The target is a DUF6984 domain-containing protein, and the sequence here may be just one domain of it.

Target sequence: MYRSTDINNFRPPSAVERELISELTAAEFPGRAEVIKQLQQCVVRLIDEDGSLEIGVPHAMAAPVLHRVPTELYGPDVDGVQISVLLHVVDGVCREIEIYKVDGTTIQRMPAIWHRFIPGPDETE

The binder is a nanobody (VHH) of 115 residues that starts as: QLQLVESGGGLVQAGGSMRLSCAASRNIDDYEMGWHRQAPGKQRELVAKILYGSTLYADSVKGRFTISRDNTKNTVYLQMNSLKVEDTAVYYCAAKESSRSKIYWGQGTQVTVSS

Computed backbone of the complex, before any changes:
């Protein structure tokens, strides 16, 4: 998959997008320091109507994350249905912030307060 | 295309136990798997989810319900203990691929808890 020459279609994250990044990286997880450095220098572009972002990192030092999704936010929309925000890290490089509502309906309002899910090391249940 | 089939629902007395199963038509190793429920007149809500062996539970079921999965059988389970009347709902299995994709849903299985 080829992507590096498309950086010109990207922009710096907006203030609202920076707030989401701050929430995603607020709790400790393996590779967090590297993820923060990548996201401090990143550019983004919108990829859907829910606000999901493709991430470009010009000079990535690989983050030693345990999982493709090392950190997730969740909280309810105004109708009570869960909204999730996932940070995708592929081969140590941040690639996407995915935002979705679990029932597929249109997001009406992003939560003001997020809860976090940080997957631990793989082990037998 | 991923298909999910729930089984194990039915009628149970309050305080009882029940185990739901969700069989997937394909390998689910990279999927975030979950159980959601919808009671009459209410919105569908998350009950439990599992990703890479880490689990998350709704506050209302913590300590009573356990999600688990067997990737060799492409199956996800929900063990429900100390059932309450308010647990009565249709329970749906859900699968979310780790890359961008839609959420796959099962047909649902009815759980009815009688007092």
């Amino acid at each position: 998959m080829y992507r590096s020459t498309d950086i010109n279609n990207f922009r710096p994250p907006s203030a609202v997008e920076r707030e989401l990044i701050s929430e995603l990286t607020a709790a400790e997880f393996p590779g967090r320091a590297e993820v923060i450095k990548q996201l401090q220098q990143c550019v983004v572009r919108l990829i859907d109507e829910d606000g999901s972002l493709e991430i470009g990192v010009p000079h990535a030092m690989a983050a030693p994350v345990l999982h493709r999704v090392p950190t997730e936010l969740y909280g309810p929309d105004v109708d009570g249905v869960q909204i999730s925000v996932l940070l995708h890290v592929v081969d140590g490089v941040c690639r996407e912030i995915e935002i979705y509502k679990v029932d597929g309906t249109t997001i009406q309002r992003m939560p003001a307060i997020w809860h976090r899910f940080i997957p631990g090391p793989d082990e037998t249940e | 295309q991923l298909q999910l089939v729930e089984s194990g629902g039915g009628l149970v007395q309050a305080g009882g136990s029940m185990r739901l199963s969700c069989a997937a038509s394909r390998n689910i190793d990279d999927y975030e798997m979950g159980w959601h429920r919808q009671a009459p007149g209410k919105q569908r809500e998350l009950v439990a989810k599992i990703l890479y062996g880490s689990t998350l539970y709704a506050d209302s079921v913590k300590g009573r319900f356990t999600i688990s999965r067997d990737n060799t059988k492409n199956t996800v389970y929900l063990q429900m203990n100390s059932l309450k009347v308010e647990d009565t709902a249709v329970y749906y299995c859900a699968a979310k691929e780790s890359s961008r994709s839609k959420i796959y849903w099962g047909q649902g299985t009815q759980v009815t808890v009688s007092s």

The site spans strands and loops of the target. The strands supply acidic side chains (E72, E96, E98) and aromatic or aliphatic ones (Y74, V81, L86, Y100, F117), while the loops add residues such as H67, V69, V102, P119 and G120. Numbering runs sequentially along each chain, without an antibody scheme.

All structures and binding outcomes here are computed predictions, with no experiment behind them. Each step makes one mutation in the current lead, the best binder so far, and is judged against it.

Is it true that E32D in the binder's CDR1 would leave predicted binding unaffected?

Result: No, predicted binding rises, and the mutation is kept. Either side chain puts a negative charge near target E72, but the shorter aspartate may ease the repulsion. The gain comes even though binder R100 loses its packing and salt bridge with target E96.

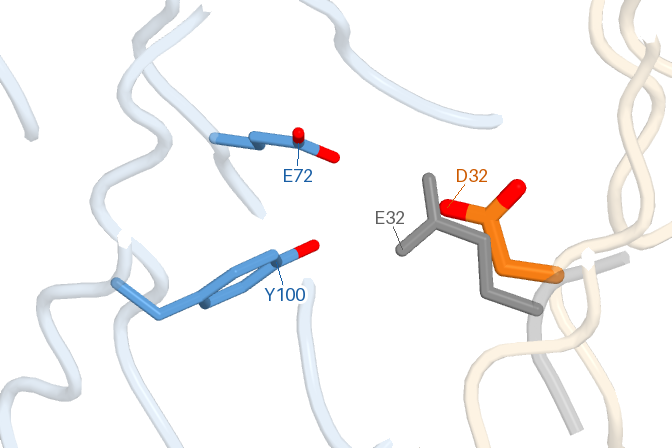
E32D beside target E72 and Y100, with the old side chain in gray, the new one in orange and target residues in blue. In every panel, a dashed line is a polar contact in that particular model; the text follows the consensus of the predictions, so the two can differ.

Could you tell me whether S101H in CDR3 makes this a weaker binder in the prediction?

Result: It is predicted to be stronger, and S101H joins E32D in the current lead. The serine hydrogen-bonds to target E98. Histidine bonds to target E96 instead and rests against E98, so its larger polar ring probably engages this acidic patch more fully.

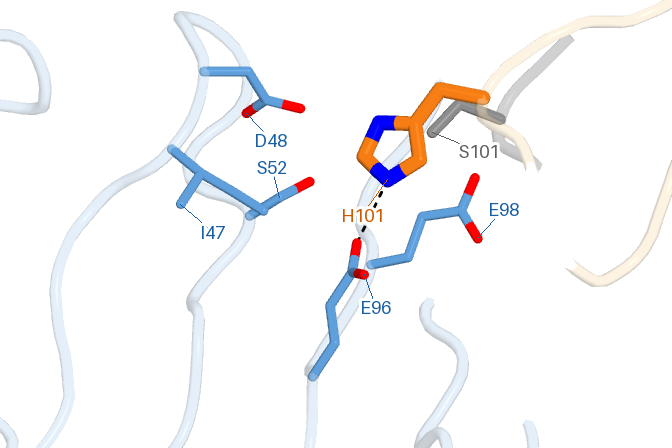
S101H with target I47, D48, S52, E96 and E98.

What does S54I in CDR2 do to modelled binding?

Result: It greatly impairs modelled binding, so serine stays. Binder S54 lies against target F117 and P119 and hydrogen-bonds to the backbone of G120. The variant has no reliable placement on the target, perhaps because isoleucine is bulkier and lacks a hydroxyl.

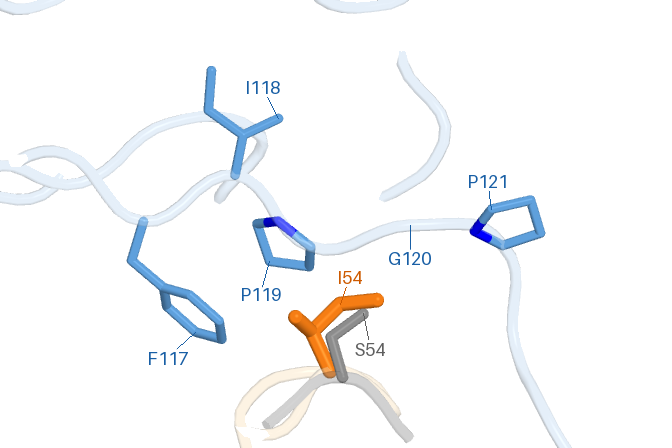
S54I overlaid on the earlier design's pose, with target F117, I118, P119, G120 and P121.

Suppose K49D were present in CDR2. Would the nanobody be expected to bind less well?

Result: Yes, it is predicted to be a far poorer binder, and the current lead stands. Binder K49 forms a salt bridge with target E72 and touches F117. No convincing complex emerges with aspartate, which would presumably turn the attraction to E72 into repulsion.

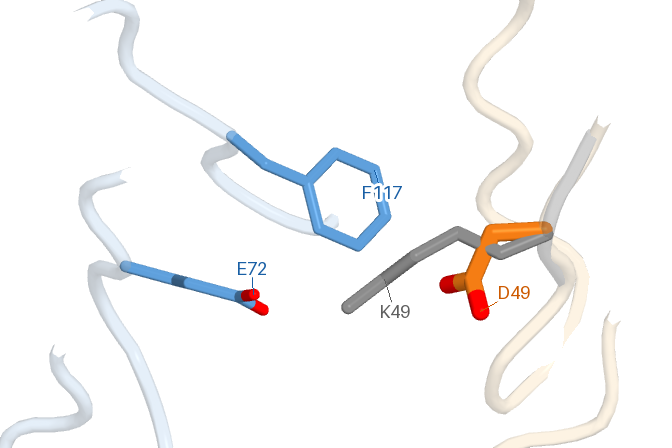
K49D overlaid on the earlier design's pose, with target E72 and F117.

Should K49W, at the same binder position, be avoided?

Result: Yes, predicted binding drops sharply, and lysine is retained. Tryptophan could in principle stack on target F117, but it cannot form the salt bridge to E72, and the variant finds no dependable binding position. Together with K49D, this suggests a need for a slender, positive side chain.

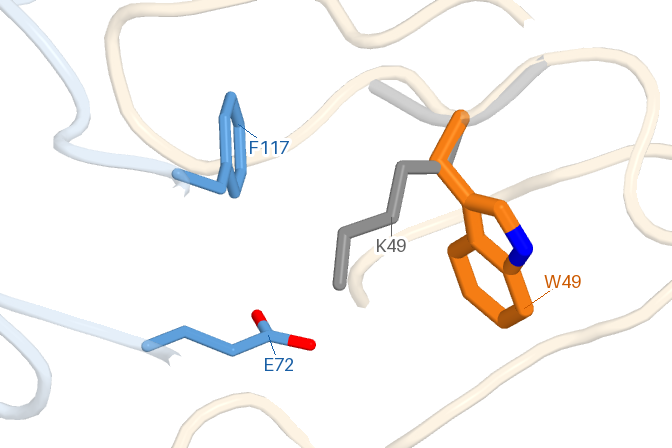
K49W set on the earlier design's pose, beside target E72 and F117.

Should I worry about what K96M in CDR3 does to predicted binding?

Result: Yes, binding is predicted to worsen greatly, so the mutation is dropped. Binder K96 makes a salt bridge with target E98 and lies against target Y100. With methionine, the arrangement of the complex is uncertain. Since methionine is similarly long but neutral, the missing charge is the likely cause.

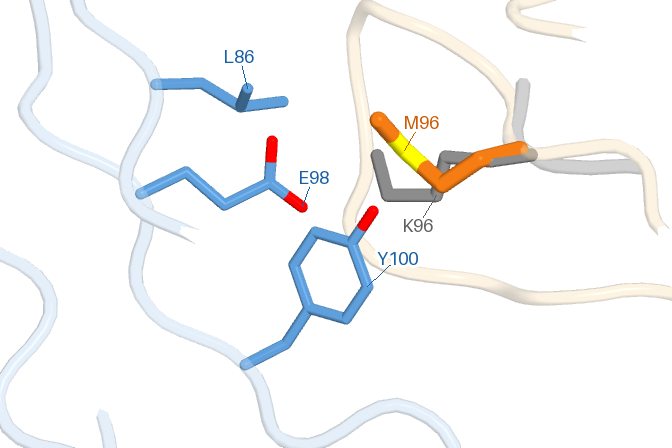
K96M with target L86, E98 and Y100.

Is it true that S54R in CDR2 would make no difference to computed binding?

Result: No, computed binding falls steeply, and S54 remains. The variant cannot be placed with any certainty. Arginine can donate hydrogen bonds, but like isoleucine it is probably too large for the spot serine fills beside target F117, P119 and G120.

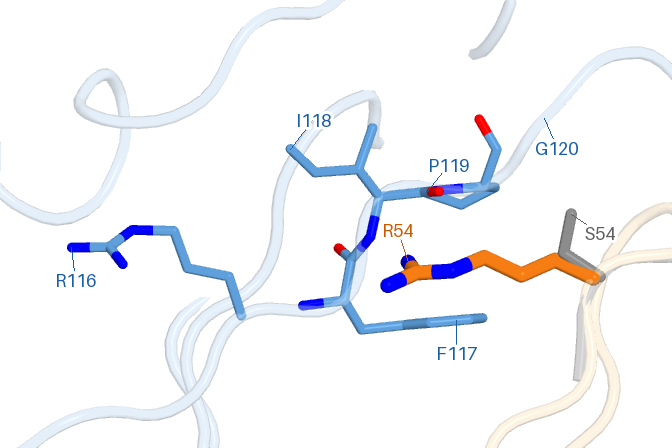
S54R overlaid on the earlier design's pose, with target R116, F117, I118, P119 and G120.

Can you tell me whether S98Y in CDR3 weakens predicted binding?

Result: Predicted binding is in fact stronger, and the current lead now carries E32D, S101H and S98Y. The serine only grazes target R68 and H88, whereas tyrosine settles against V69 and L86. Covering these hydrophobic side chains plausibly outweighs a contact lost elsewhere, between binder Y52 and target P119.

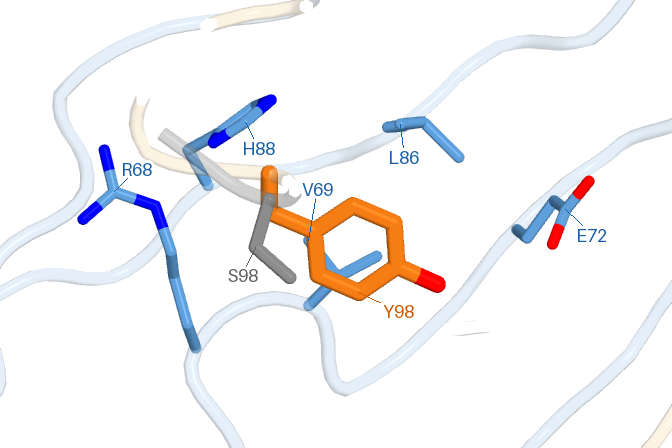
S98Y with target R68, V69, E72, L86 and H88.

How does K96R in CDR3 affect modelled binding?

Result: It severely impairs modelled binding and is not kept. Arginine preserves the salt bridge to target E98 and the packing against target Y100, while binder H101 stops packing against target E96. These contacts do not account for so large a drop, but positive charge alone appears insufficient here.

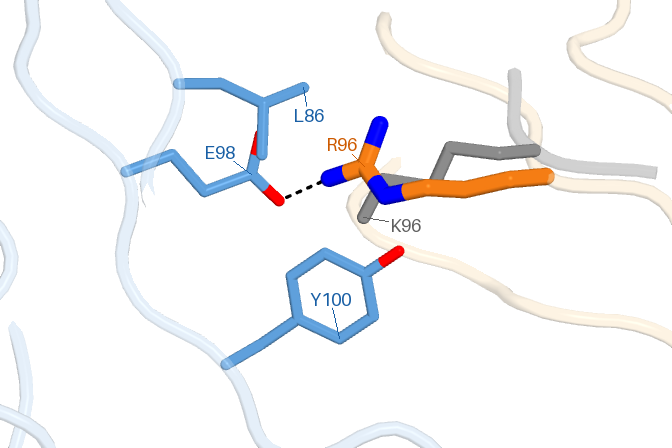
K96R with target L86, E98 and Y100.

Suppose CDR2 carried L56R. Would that give a poorer binder in the model?

Result: Yes, a much poorer one is predicted, so leucine stays. Binder L56 nestles against the aromatic rings of target Y74 and F117. Arginine yields no trustworthy bound structure, possibly because it brings a long, charged side chain to a nonpolar patch that leucine fits closely.

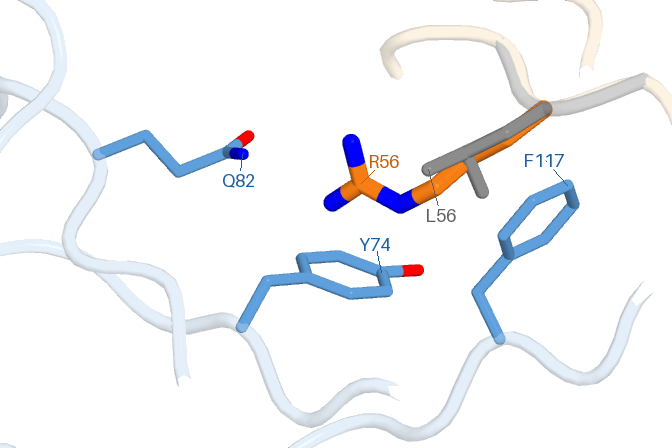
L56R set on the earlier design's pose, with target Y74, Q82 and F117.

Should S54I be avoided now that the current lead includes S98Y?

Result: Yes, predicted binding again drops heavily, and the current lead is unchanged. Serine still meets target F117, P119 and G120, and the isoleucine variant still lacks a reliable placement. The gain in CDR3 does not seem to compensate for disturbing this part of CDR2.

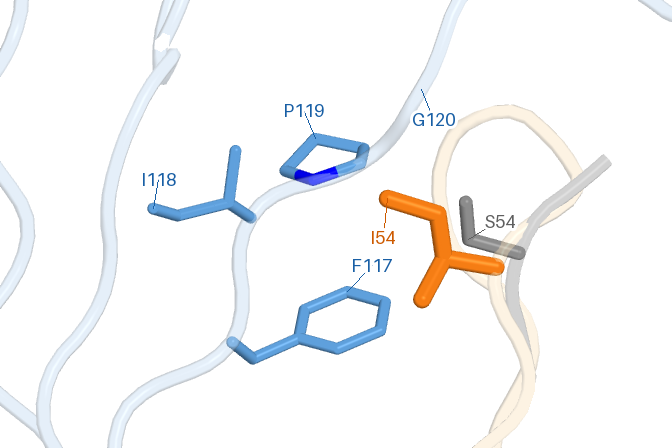
S54I set on the earlier design's pose, with target F117, I118, P119 and G120.

Is there cause for concern if D32E restores the starting residue in CDR1?

Result: Yes, binding is predicted to worsen, so aspartate is kept. Both residues sit near the like charge of target E72. The outcome agrees with the first step and suggests that the shorter acid is still easier to accommodate after the CDR3 mutations.

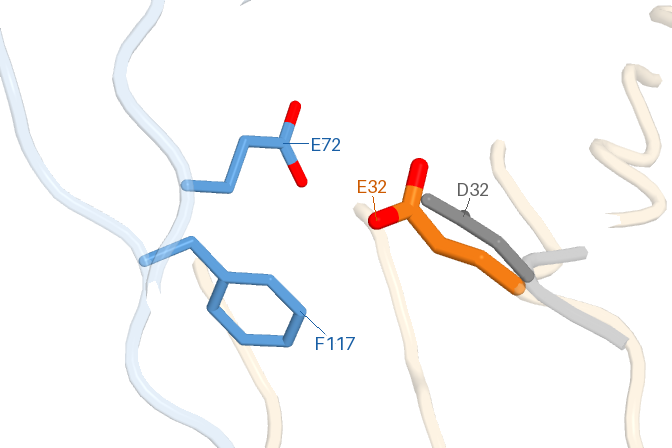
D32E with target E72 and F117.

Is it true that Y52Q in CDR2 would leave predicted binding as it is?

Result: No, predicted binding drops, and tyrosine stays. Binder Y52 leans on target H67, which glutamine hardly reaches. The broad aromatic ring probably offers the histidine a surface that a flexible amide side chain cannot.

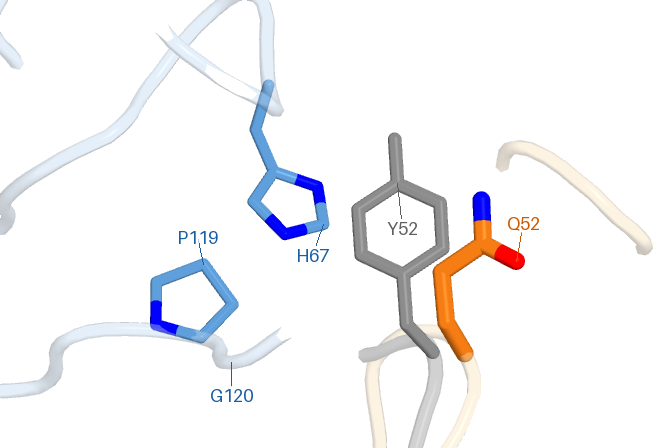
Y52Q with target H67, P119 and G120.

Could you say whether L56Y in CDR2 makes modelled binding weaker?

Result: Yes, modelled binding is far weaker, and the mutation is set aside. Leucine's fit against target Y74 and F117 gives way to a complex with no well-defined arrangement. An aromatic residue might seem a natural partner for those rings, but tyrosine may be too large and rigid for the space.

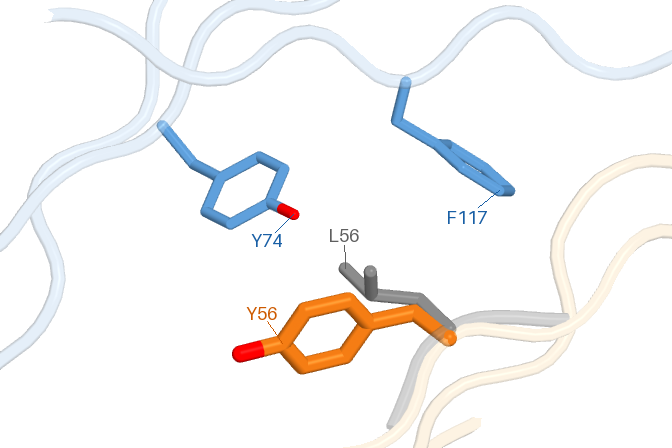
L56Y overlaid on the earlier design's pose, with target Y74 and F117.

What effect does Y52N in CDR2 have on computed binding?

Result: It strongly impairs computed binding, so Y52 remains. Where tyrosine rests on target H67, asparagine touches and hydrogen-bonds to both H67 and D122. The contacts do not explain the loss, although exposed hydrogen bonds often add little because they replace bonds to water.

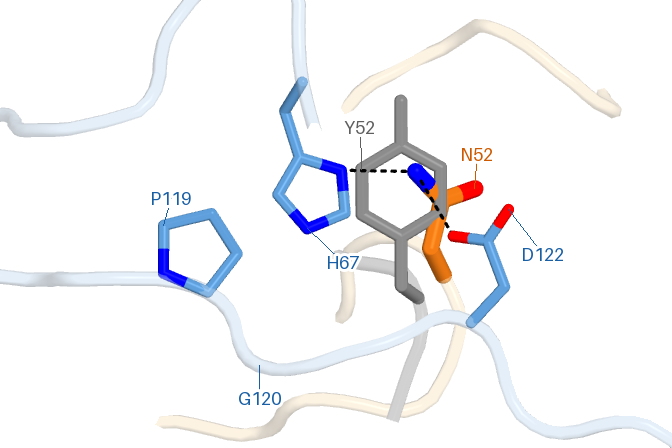
Y52N with target H67, P119, G120 and D122.

Suppose L56I were present in CDR2. Would a poorer binder be expected?

Result: Yes, predicted binding is far poorer, and leucine is retained. Isoleucine matches leucine in size and is also hydrophobic, yet the variant cannot be positioned reliably. Taken with L56R and L56Y, this suggests that target Y74 and F117, or the binder's own local structure, need leucine's particular shape.

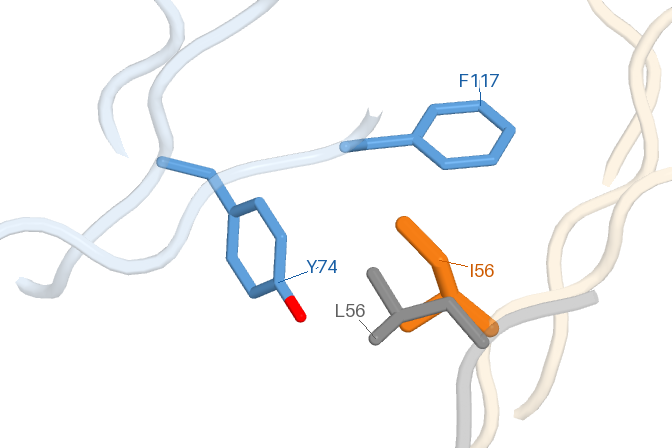
L56I with target Y74 and F117.

Is Y52L in CDR2 a mutation to avoid?

Result: Yes, predicted binding declines, and the current lead stands. Leucine keeps contact with target H67 and also reaches P119 and G120, so the contacts alone give no reason for the decline. Like glutamine and asparagine, it lacks an aromatic ring, which may be what suits H67.

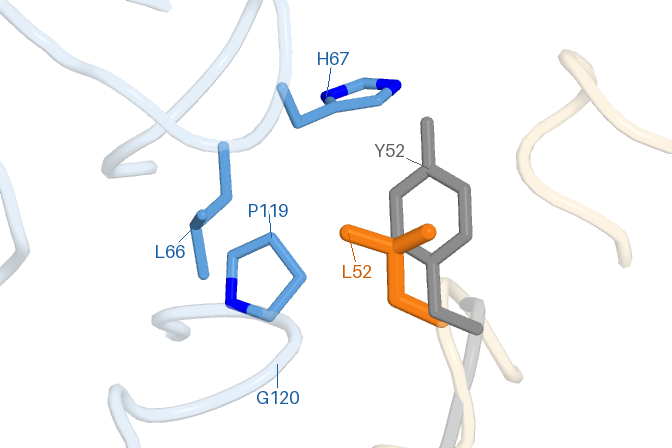
Y52L with target L66, H67, P119 and G120.

Need I worry about the predicted effect of I103F in CDR3?

Result: Yes, binding is predicted to be much worse, so isoleucine stays. Binder I103 sits against target Y100 and V102, while phenylalanine keeps only the contact with Y100. A flat ring apparently fits this surface less well than a branched aliphatic side chain.

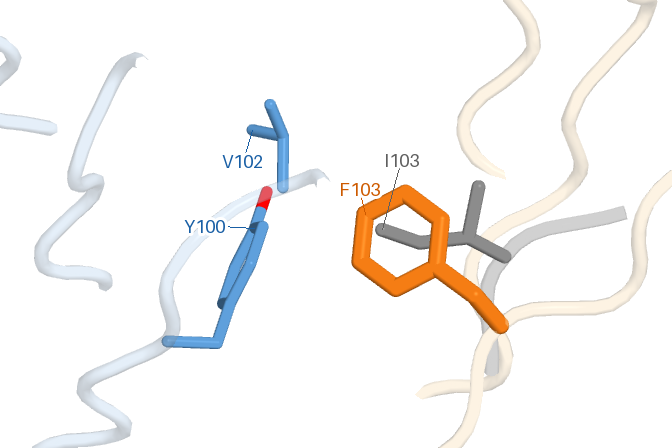
I103F with target Y100 and V102.

The best design of the series carries E32D, S98Y and S101H. Its predicted binding is far better than that of the starting nanobody, and its modelled interface is of moderate confidence.

Final sequence: QLQLVESGGGLVQAGGSMRLSCAASRNIDDYDMGWHRQAPGKQRELVAKILYGSTLYADSVKGRFTISRDNTKNTVYLQMNSLKVEDTAVYYCAAKEYSRHKIYWGQGTQVTVSS

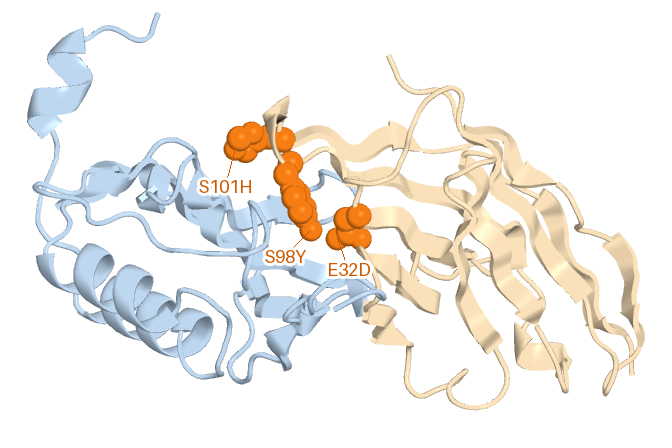
The whole final complex, with the target in pale blue, the binder in pale orange and the side chains that differ from the start as orange spheres.

What does this target want from a binder?

Along the acidic strands, the predictions favor lysines at binder positions 49 and 96, paired with target E72 and E98 respectively, and a histidine at binder position 101 that hydrogen-bonds to target E96. At binder position 32, close to target E72, aspartate is preferred to glutamate.

In CDR2, they favor a small, polar S54 beside target F117, P119 and G120, the leucine shape of L56 against target Y74 and F117, and an aromatic Y52 at target H67. In CDR3, they favor the ring of Y98 over target V69 and L86, and the branched I103 across target Y100 and V102. Binder Q43 and L51 also touch the target, but no step tests them.

The predictions argue against enlarging binder S54, removing the ring of Y52, adding a ring at L56 or I103, and removing or reversing the charge of either lysine. Even the conservative K96R and L56I carry large predicted costs, so side-chain shape appears to matter here alongside charge and hydrophobicity.